Substitutions in a nanobody directed at ribosome-binding factor A

The surface that the nanobody covers on bacterial ribosome-binding factor A comprises a helix bearing charged, polar and aliphatic side chains, the loop that follows it, and a second loop nearby. All structures and binding outcomes described here are computed from models of the complex, and none is measured.

Target sequence: MAKIRTGRVGEQIKKELSLLIQTELKDPRIGFITVTGVDVTNDLSQAKVYLSVLGDEEQKTSSLKALDKANGYLRSELGKRIRLRHIPELIFKIDESIAYGSRIEKLLSDIDKDEK

Starting nanobody: QVKLQESGGGLVQPGGSLRLSCASSVPLSRFNRMGWYRQAPGKQRELVAGIRGRDNKAYADSVKGRFTISRDDAKNTVFLQMNSLTTEDTAVYYCNALEVADYELYDYWGQGTQVTVSS

Here is the predicted structure of the unmutated complex.
Amino acid sequence: MAKIRTGRVGEQIKKELSLLIQTELKDPRIGFITVTGVDVTNDLSQAKVYLSVLGDEEQKTSSLKALDKANGYLRSELGKRIRLRHIPELIFKIDESIAYGSRIEKLLSDIDKDEK
Amino acid sequence: QVKLQESGGGLVQPGGSLRLSCASSVPLSRFNRMGWYRQAPGKQRELVAGIRGRDNKAYADSVKGRFTISRDDAKNTVFLQMNSLTTEDTAVYYCNALEVADYELYDYWGQGTQVTVSS
């Protein structure tokens, strides 16, 4: 029961952060960030947010700093969109894992399936 | 429904140039982000260039300074100008668009266009 809830909370956070990044954050430094995964601690105190960022090293660093400065705003917006008593603290990390590349492979599979 | 159609691929010698086009069946103003991905044989598909609005652009390190993404809203078309091509740029290039609608994030993909850089 609790394990299923944390998994579902992680997926909800991933969806809502992805939407917020695409629609509400106007900072040009943030626009090419993709949320690749969210892991929530069992007590729901922290959410590790894994990111893929397009750009060179300077742009990646600048994007991460801009997103990190928006942390409080993002938590506030998540509170309006997700039914939780307490929104986890957001910890942003660059996704260097091949395992988080599986979204791209899934998109490739969907293209092949939808081809005429 | 939304359809994206790439064109402009082909065979080119190293040092050459190509311009890829991605025609959209709907106005580009619907999309929150558009971009170009590529996939070389045996490699994962990678995002190489992205555009949000008219002037917000980003590039992967491997193509920065050589590739330029742009858009023409009147023609519902996104372009990728590729200069100084090398054999490492050989791949199928895919147009991508992201749309947020009804609290969902949608990805749209073209069928891809082959770019081959060979002497």

The target's helix presents K15, L19, Q22 and T23, its first loop P28, G31 and F32, and its second loop L54 and D56. Numbering is sequential along each chain and follows no antibody scheme. Below, target residues are labelled as such, and all others belong to the binder. Each trial modifies the incumbent, the best design so far, and is compared with it.

Trial 1. The substitutions are G to L at position 50, N to E at 56, Y to E at 59 and V to A at 100. N56 hydrogen-bonds to the backbone of target P28 and V100 rests on target L19 and T23, while G50 and Y59 only graze the surface. According to the structural model, the set greatly decreases binding. No reliable pose emerges, possibly because glutamate lacks asparagine's hydrogen-bond donor and alanine covers less of the helix.

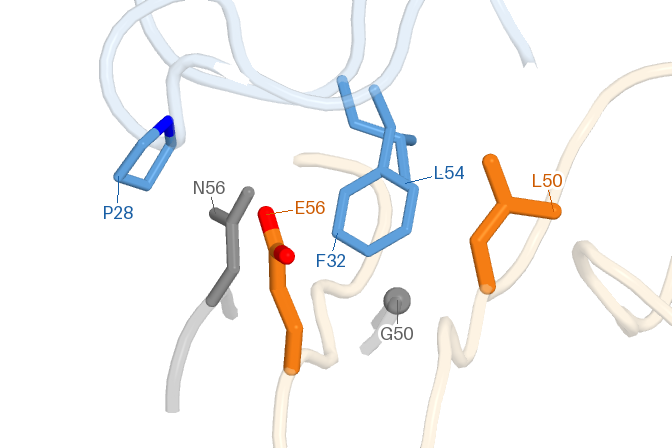
Substitutions N56E and G50L near target P28, F32 and L54, with old side chains in gray, new ones in orange and target residues in blue. Throughout, dashed lines are the polar contacts of just the one model drawn; the description keeps to bonds found in a majority of the models.

Trial 2. This variant carries N to A at position 32, Y to R at 59, L to F at 98 and E to D at 104. Only E104 has a substantial contact, a salt bridge with target K15. Introduce these together and the predicted result is a steep decline in binding. The model cannot place the binder with confidence. The shorter aspartate may fall short of the lysine, though any of the substitutions could be responsible.

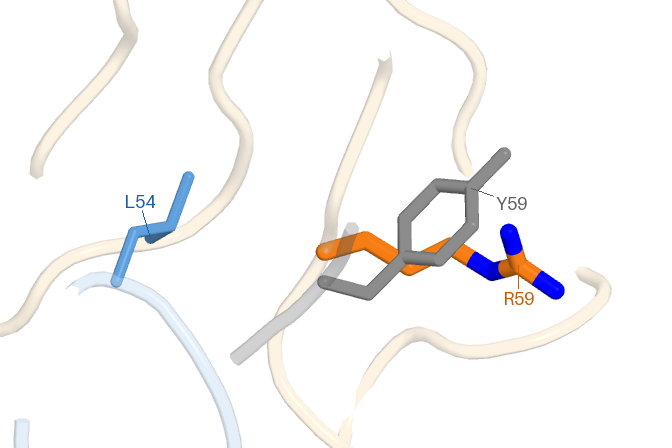
Substitution Y59R beside target L54.

Trial 3. The changes are R to Y at position 33, R to A at 52, L to A at 105 and D to N at 107. Both arginines lie against target F32, R52 also hydrogen-bonds to target Q22, L105 meets target L19, and D107 has no lasting contact. If these were made, binding would probably be severely compromised. No dependable complex forms, plausibly because the alanines remove contacts from both helix and loop.

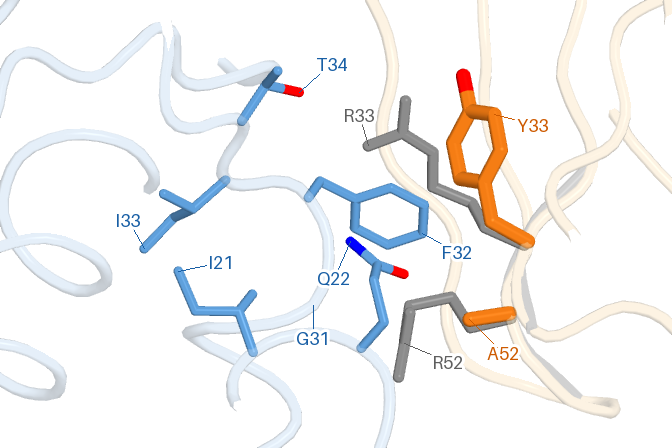
Substitutions R33Y and R52A near target Q22, G31 and F32.

Trial 4. The single substitution is I to S at position 51, a CDR2 residue that brushes target F32. Owing to this change, the modelled complex weakens. Serine keeps the marginal contact, but N56 loses its hydrogen bond to the backbone of target P28. In this sequence context, isoleucine may help hold CDR2 in shape.

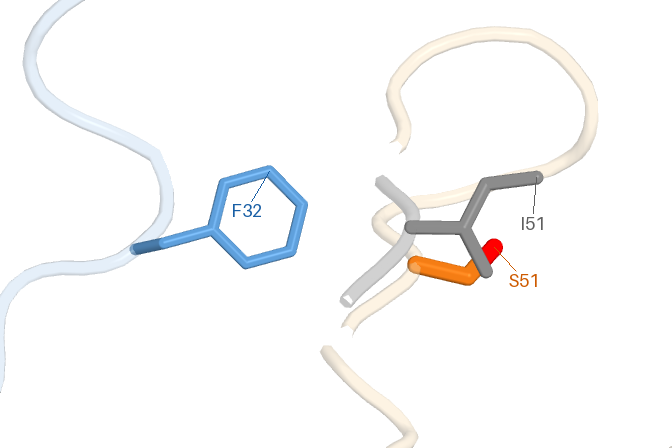
Substitution I51S beside target F32.

Trial 5. R to G at position 52 replaces the CDR2 side chain that hydrogen-bonds to target Q22 and lies across target G31 and F32. According to the prediction, it makes the binder far worse at holding the target. No credible pose remains. This isolated change suggests that the arginine's reach and hydrogen-bond donors anchor CDR2, although glycine may also loosen the loop.

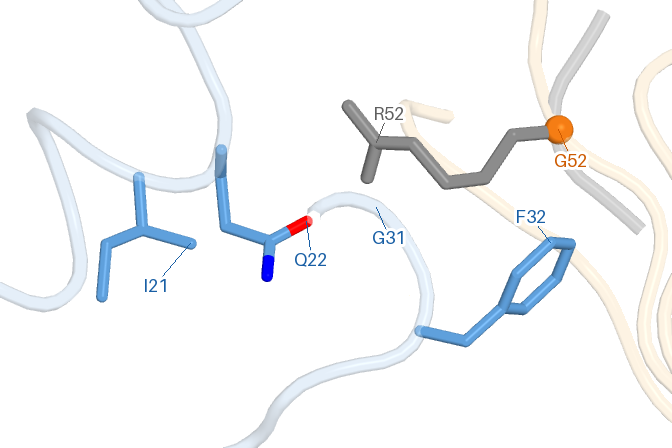
Substitution R52G near target I21, Q22, G31 and F32.

Trial 6. The substitutions are R to Q at position 33, A to S at 58, N to Q at 96 and L to E at 105. R33 contacts target F32, A58 target F32 and L54, and L105 target L19, while N96 has no steady partner. According to the structural model, the combination increases binding, and it becomes the incumbent. In a shifted pose, Q33 hydrogen-bonds to target Q22 and the backbone of target I33 while still lying against target F32. E105 hydrogen-bonds to target S18 and retains the contact with target L19, S58 stays on target L54, and Q96 skims target F32. R52 exchanges its bond to target Q22 for bonds to the backbone of target I21 and L25, and framework L47 settles onto target F32 as R52 and N56 leave it. Better pairing of polar groups probably helps, but no single substitution can be credited.

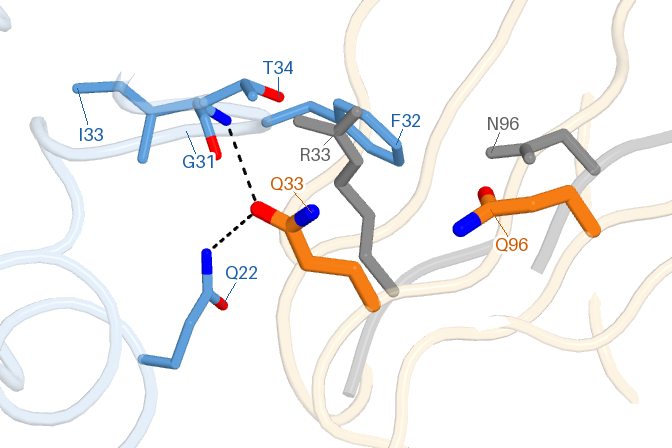
Substitutions R33Q and N96Q near target Q22, F32 and I33.

Trial 7. Y to R at position 103 alters a CDR3 residue that only skirts target K15 and L19. Introduce it and the computed result is an improvement in binding, so it is carried forward. The arginine forms a salt bridge with target E16, which apparently outweighs repulsion from the nearby target R81.

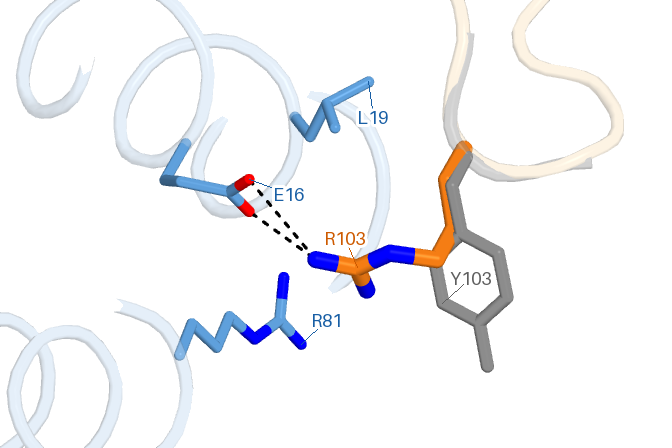
Substitution Y103R near target E16, L19 and R81.

Trial 8. Y to F at position 59 removes the hydroxyl from a residue in faint contact with target L54 and G55. If this were made, binding would probably be essentially untouched, and the incumbent stands. Phenylalanine makes the same light contacts, suggesting that the hydroxyl contributes little.

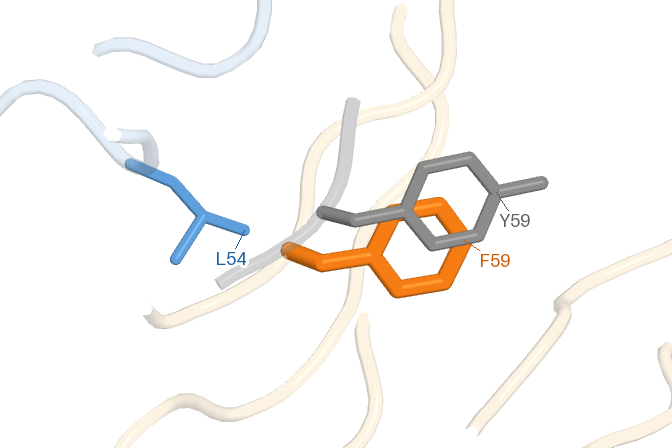
Substitution Y59F beside target L54.

Trial 9. This variant combines R to L at position 52, N to A at 56, Y to T at 59 and E to H at 105. R52 and N56 hydrogen-bond to the target's backbone, E105 bonds to target S18, and Y59 is peripheral. Owing to these changes, the predicted complex weakens sharply and has no well-defined pose. Leucine and alanine side chains cannot hydrogen-bond, so CDR2 probably loses its grip on the target's first loop.

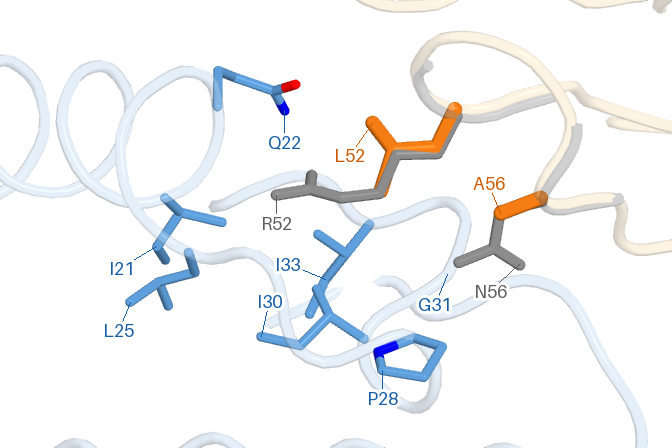
Substitutions R52L and N56A near target I21, L25 and P28.

Trial 10. The changes are R to S at position 30, Q to N at 96, A to P at 101 and E to I at 105. E105 engages target S18 and L19, Q96 grazes target F32, and the others have no steady contact. According to the prediction, the set makes the binder much worse at holding the target. I105 rests on the same residues without the hydrogen bond, and N96 falls out of contact. Q33 also loses the backbone of target I33, and V100 leaves target L19, perhaps because proline reshapes CDR3.

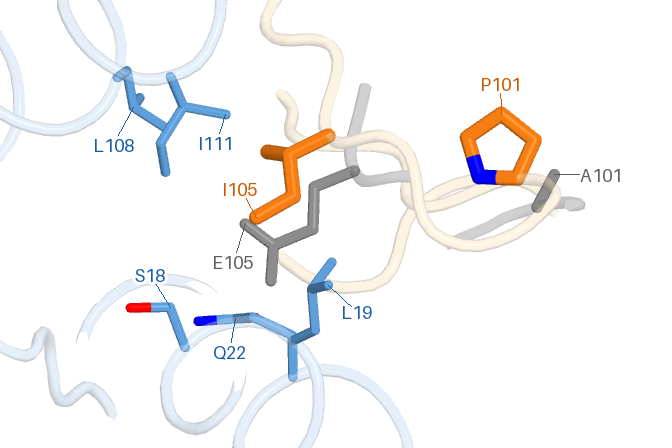
Substitutions E105I and A101P near target S18, L19 and Q22.

Trial 11. The substitutions are G to I at position 50, N to S at 56, Y to A at 59 and L to Y at 98. N56 bonds to the backbone of target P28, L98 lies against target Q22, and G50 and Y59 make glancing contacts. According to the structural model, they greatly decrease binding. The binder's placement becomes uncertain, and the added bulk at 50 and 98 may crowd the interface.

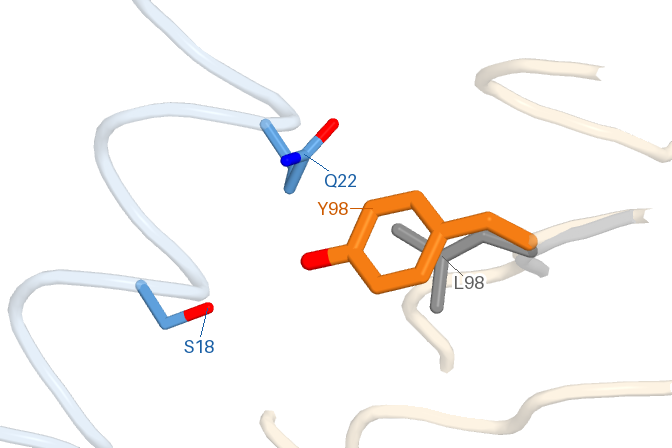
Substitution L98Y near target S18 and Q22.

Trial 12. This variant carries N to G at position 32, Q to F at 33, E to W at 104 and E to Q at 105. N32 borders the helix, Q33 bonds to target Q22 and I33, and the glutamates pair with target K15 and S18. Introduce these and the predicted result is a large decline in binding, with no trustworthy pose. A likely reason is that the aromatic replacements can reproduce neither the hydrogen bonds of Q33 nor the salt bridge of E104.

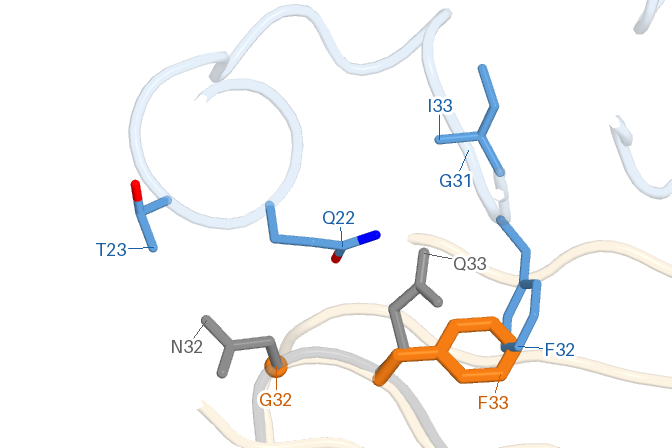
Substitutions Q33F and N32G near target Q22, F32 and I33.

Trial 13. The changes are Q to E at position 33, G to Y at 50, R to P at 52 and N to E at 56. G50 lies close to target F32 and L54, and the others hydrogen-bond to the target's backbone. If these were made, binding would probably be badly compromised. The model finds no convincing arrangement, as might be expected if backbone carbonyls lose their donors and face carboxylates instead.

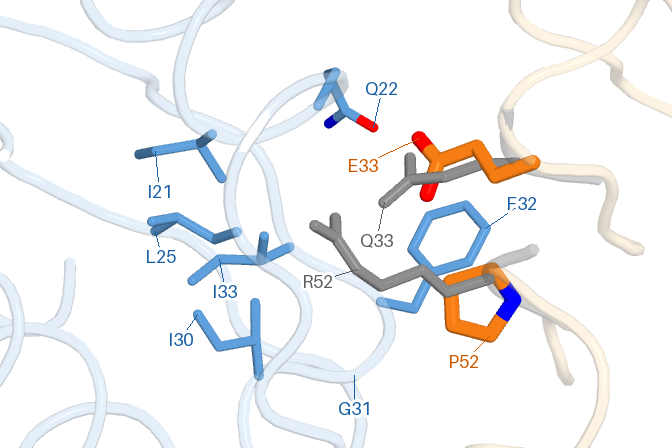
Substitutions R52P and Q33E near target I21, Q22, L25 and I33.

Trial 14. The substitutions are G to S at position 35, S to Y at 58, R to K at 103 and E to R at 105. G35 grazes target F32, S58 meets target L54, R103 pairs with target E16, and E105 bonds to target S18. Owing to this set, the modelled complex weakens greatly and loses any definite pose. Arginine at 105 may be repelled by target K15, and tyrosine may be too large for position 58.

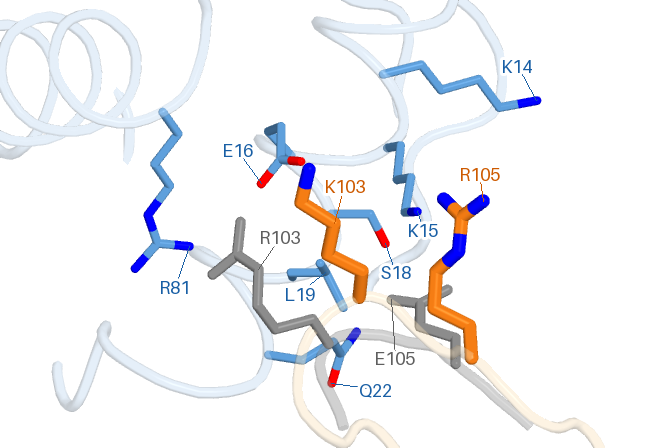
Substitutions E105R and R103K near target K15, E16 and S18.

Trial 15. This variant combines S to G at position 58, Y to S at 59, R to K at 103 and E to N at 105. The original residues contact the target's second loop, target E16 and target S18. According to the prediction, the changes make the binder worse at holding the target. K103 forms no salt bridge despite its charge, N105 keeps target L19 but misses target S18, and G58 and S59 merely brush the loop. K64 also loses its salt bridge with target D56. New contacts from N32 and R52 to target Q22 apparently fail to compensate.

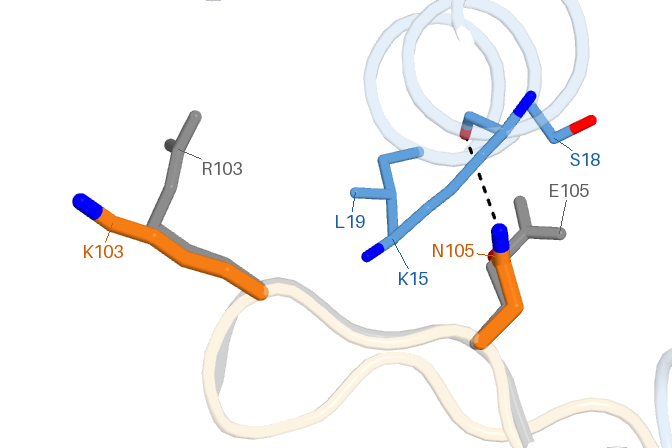
Substitutions E105N and R103K near target K15, S18 and L19.

Trial 16. The changes are N to S at position 32, R to M at 52, V to N at 100 and E to Y at 104. N32 borders the helix, R52 bonds to the target's backbone, V100 covers target L19, Q22 and T23, and E104 pairs with target K15. According to the structural model, binding decreases greatly, and no reliable pose is found. Methionine offers length without arginine's donors, and the losses of valine's nonpolar surface and glutamate's charge may add to the effect.

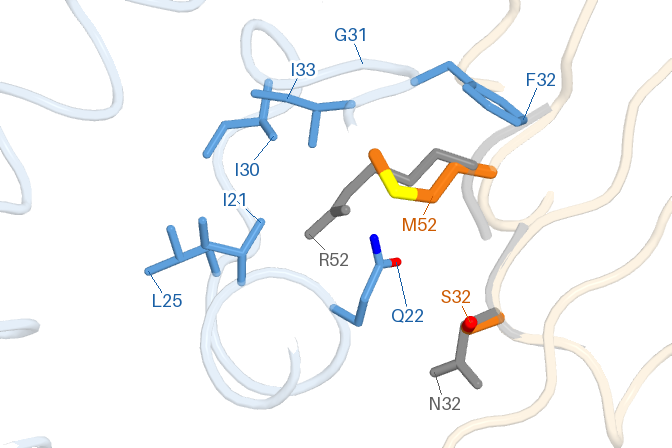
Substitutions R52M and N32S near target I21, Q22 and L25.

Trial 17. The substitutions, all in CDR2, are I to S at position 51, R to A at 54, D to T at 55 and Y to F at 59. I51 and Y59 touch the target lightly, while R54 and D55 have no steady contact. Introduce them together and the computed result is an improvement in binding, giving a new incumbent. Contacts at these positions are unchanged and do not explain the gain. Serine at 51 was unfavorable alone in the starting design and phenylalanine at 59 was neutral, so the changes at 54 and 55, or the combined context, may favor a better loop shape.

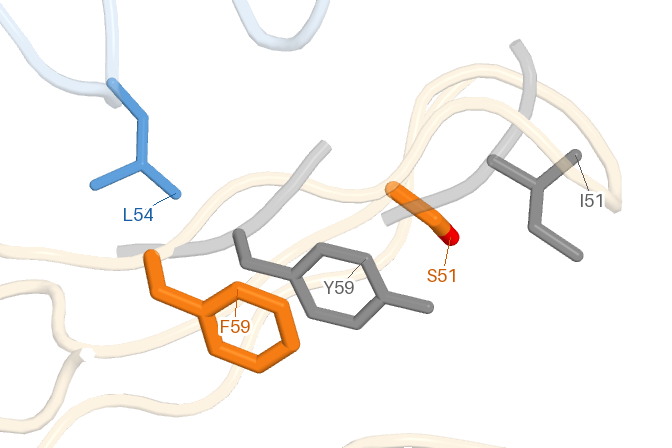
Substitutions Y59F and I51S, with target L54.

Trial 18. F to K at position 59 replaces a ring that grazes target L54 and G55 with a flexible, charged chain. If this were made, binding would probably be severely compromised. No confident placement survives, which such slight contacts do not explain. The ring may support the binder's own structure, consistent with the poor showing of every variant that is nonaromatic here.

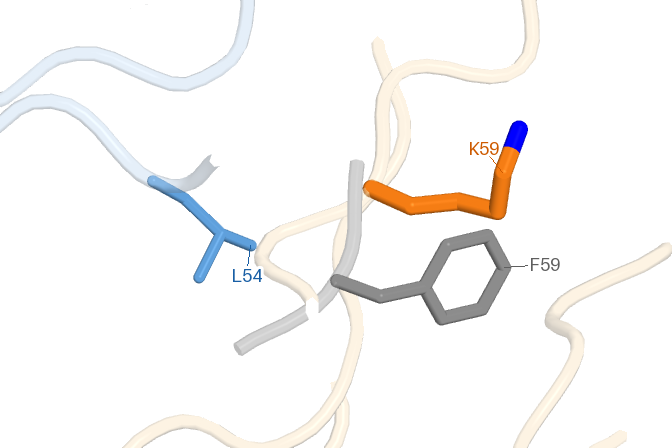
Substitution F59K beside target L54.

The best design overall is that of trial 17, which also inherits the substitutions of trials 6 and 7. Its interface is modelled with confidence, and it is predicted to bind far better than the starting nanobody.

Final design: QVKLQESGGGLVQPGGSLRLSCASSVPLSRFNQMGWYRQAPGKQRELVAGSRGATNKSFADSVKGRFTISRDDAKNTVFLQMNSLTTEDTAVYYCQALEVADREEYDYWGQGTQVTVSS

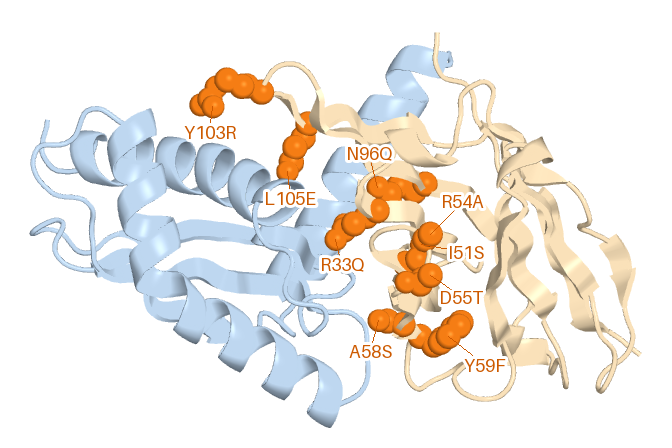
The whole final complex, with the target in pale blue, the binder in pale orange and side chains that differ from the start as orange spheres.

Along the target's helix, the predictions favor a CDR3 with complementary charges around a nonpolar center: R103 for target E16, E104 for target K15, E105 for target S18, and L98 and V100 against target Q22 and L19. The target's first loop calls for hydrogen-bond donors, with R52 and N56 engaging its backbone and Q33 linking target Q22 to the backbone of target I33. L47 covers target F32 and L54, a small S58 meets target L54 and Q59, and K64 pairs with target D56. In the final model, framework Q44, R45 and W109 also reach the target's C-terminal helix.

The predictions argue most directly against removing the arginine at 52 or replacing the ring at 59 with lysine. On the weaker evidence of combined substitutions, they also disfavor bulk at 50, 58 and 98, aromatic or acidic residues at 33, loss of asparagine at 56, lysine at 103, and loss of either CDR3 glutamate at 104 or 105.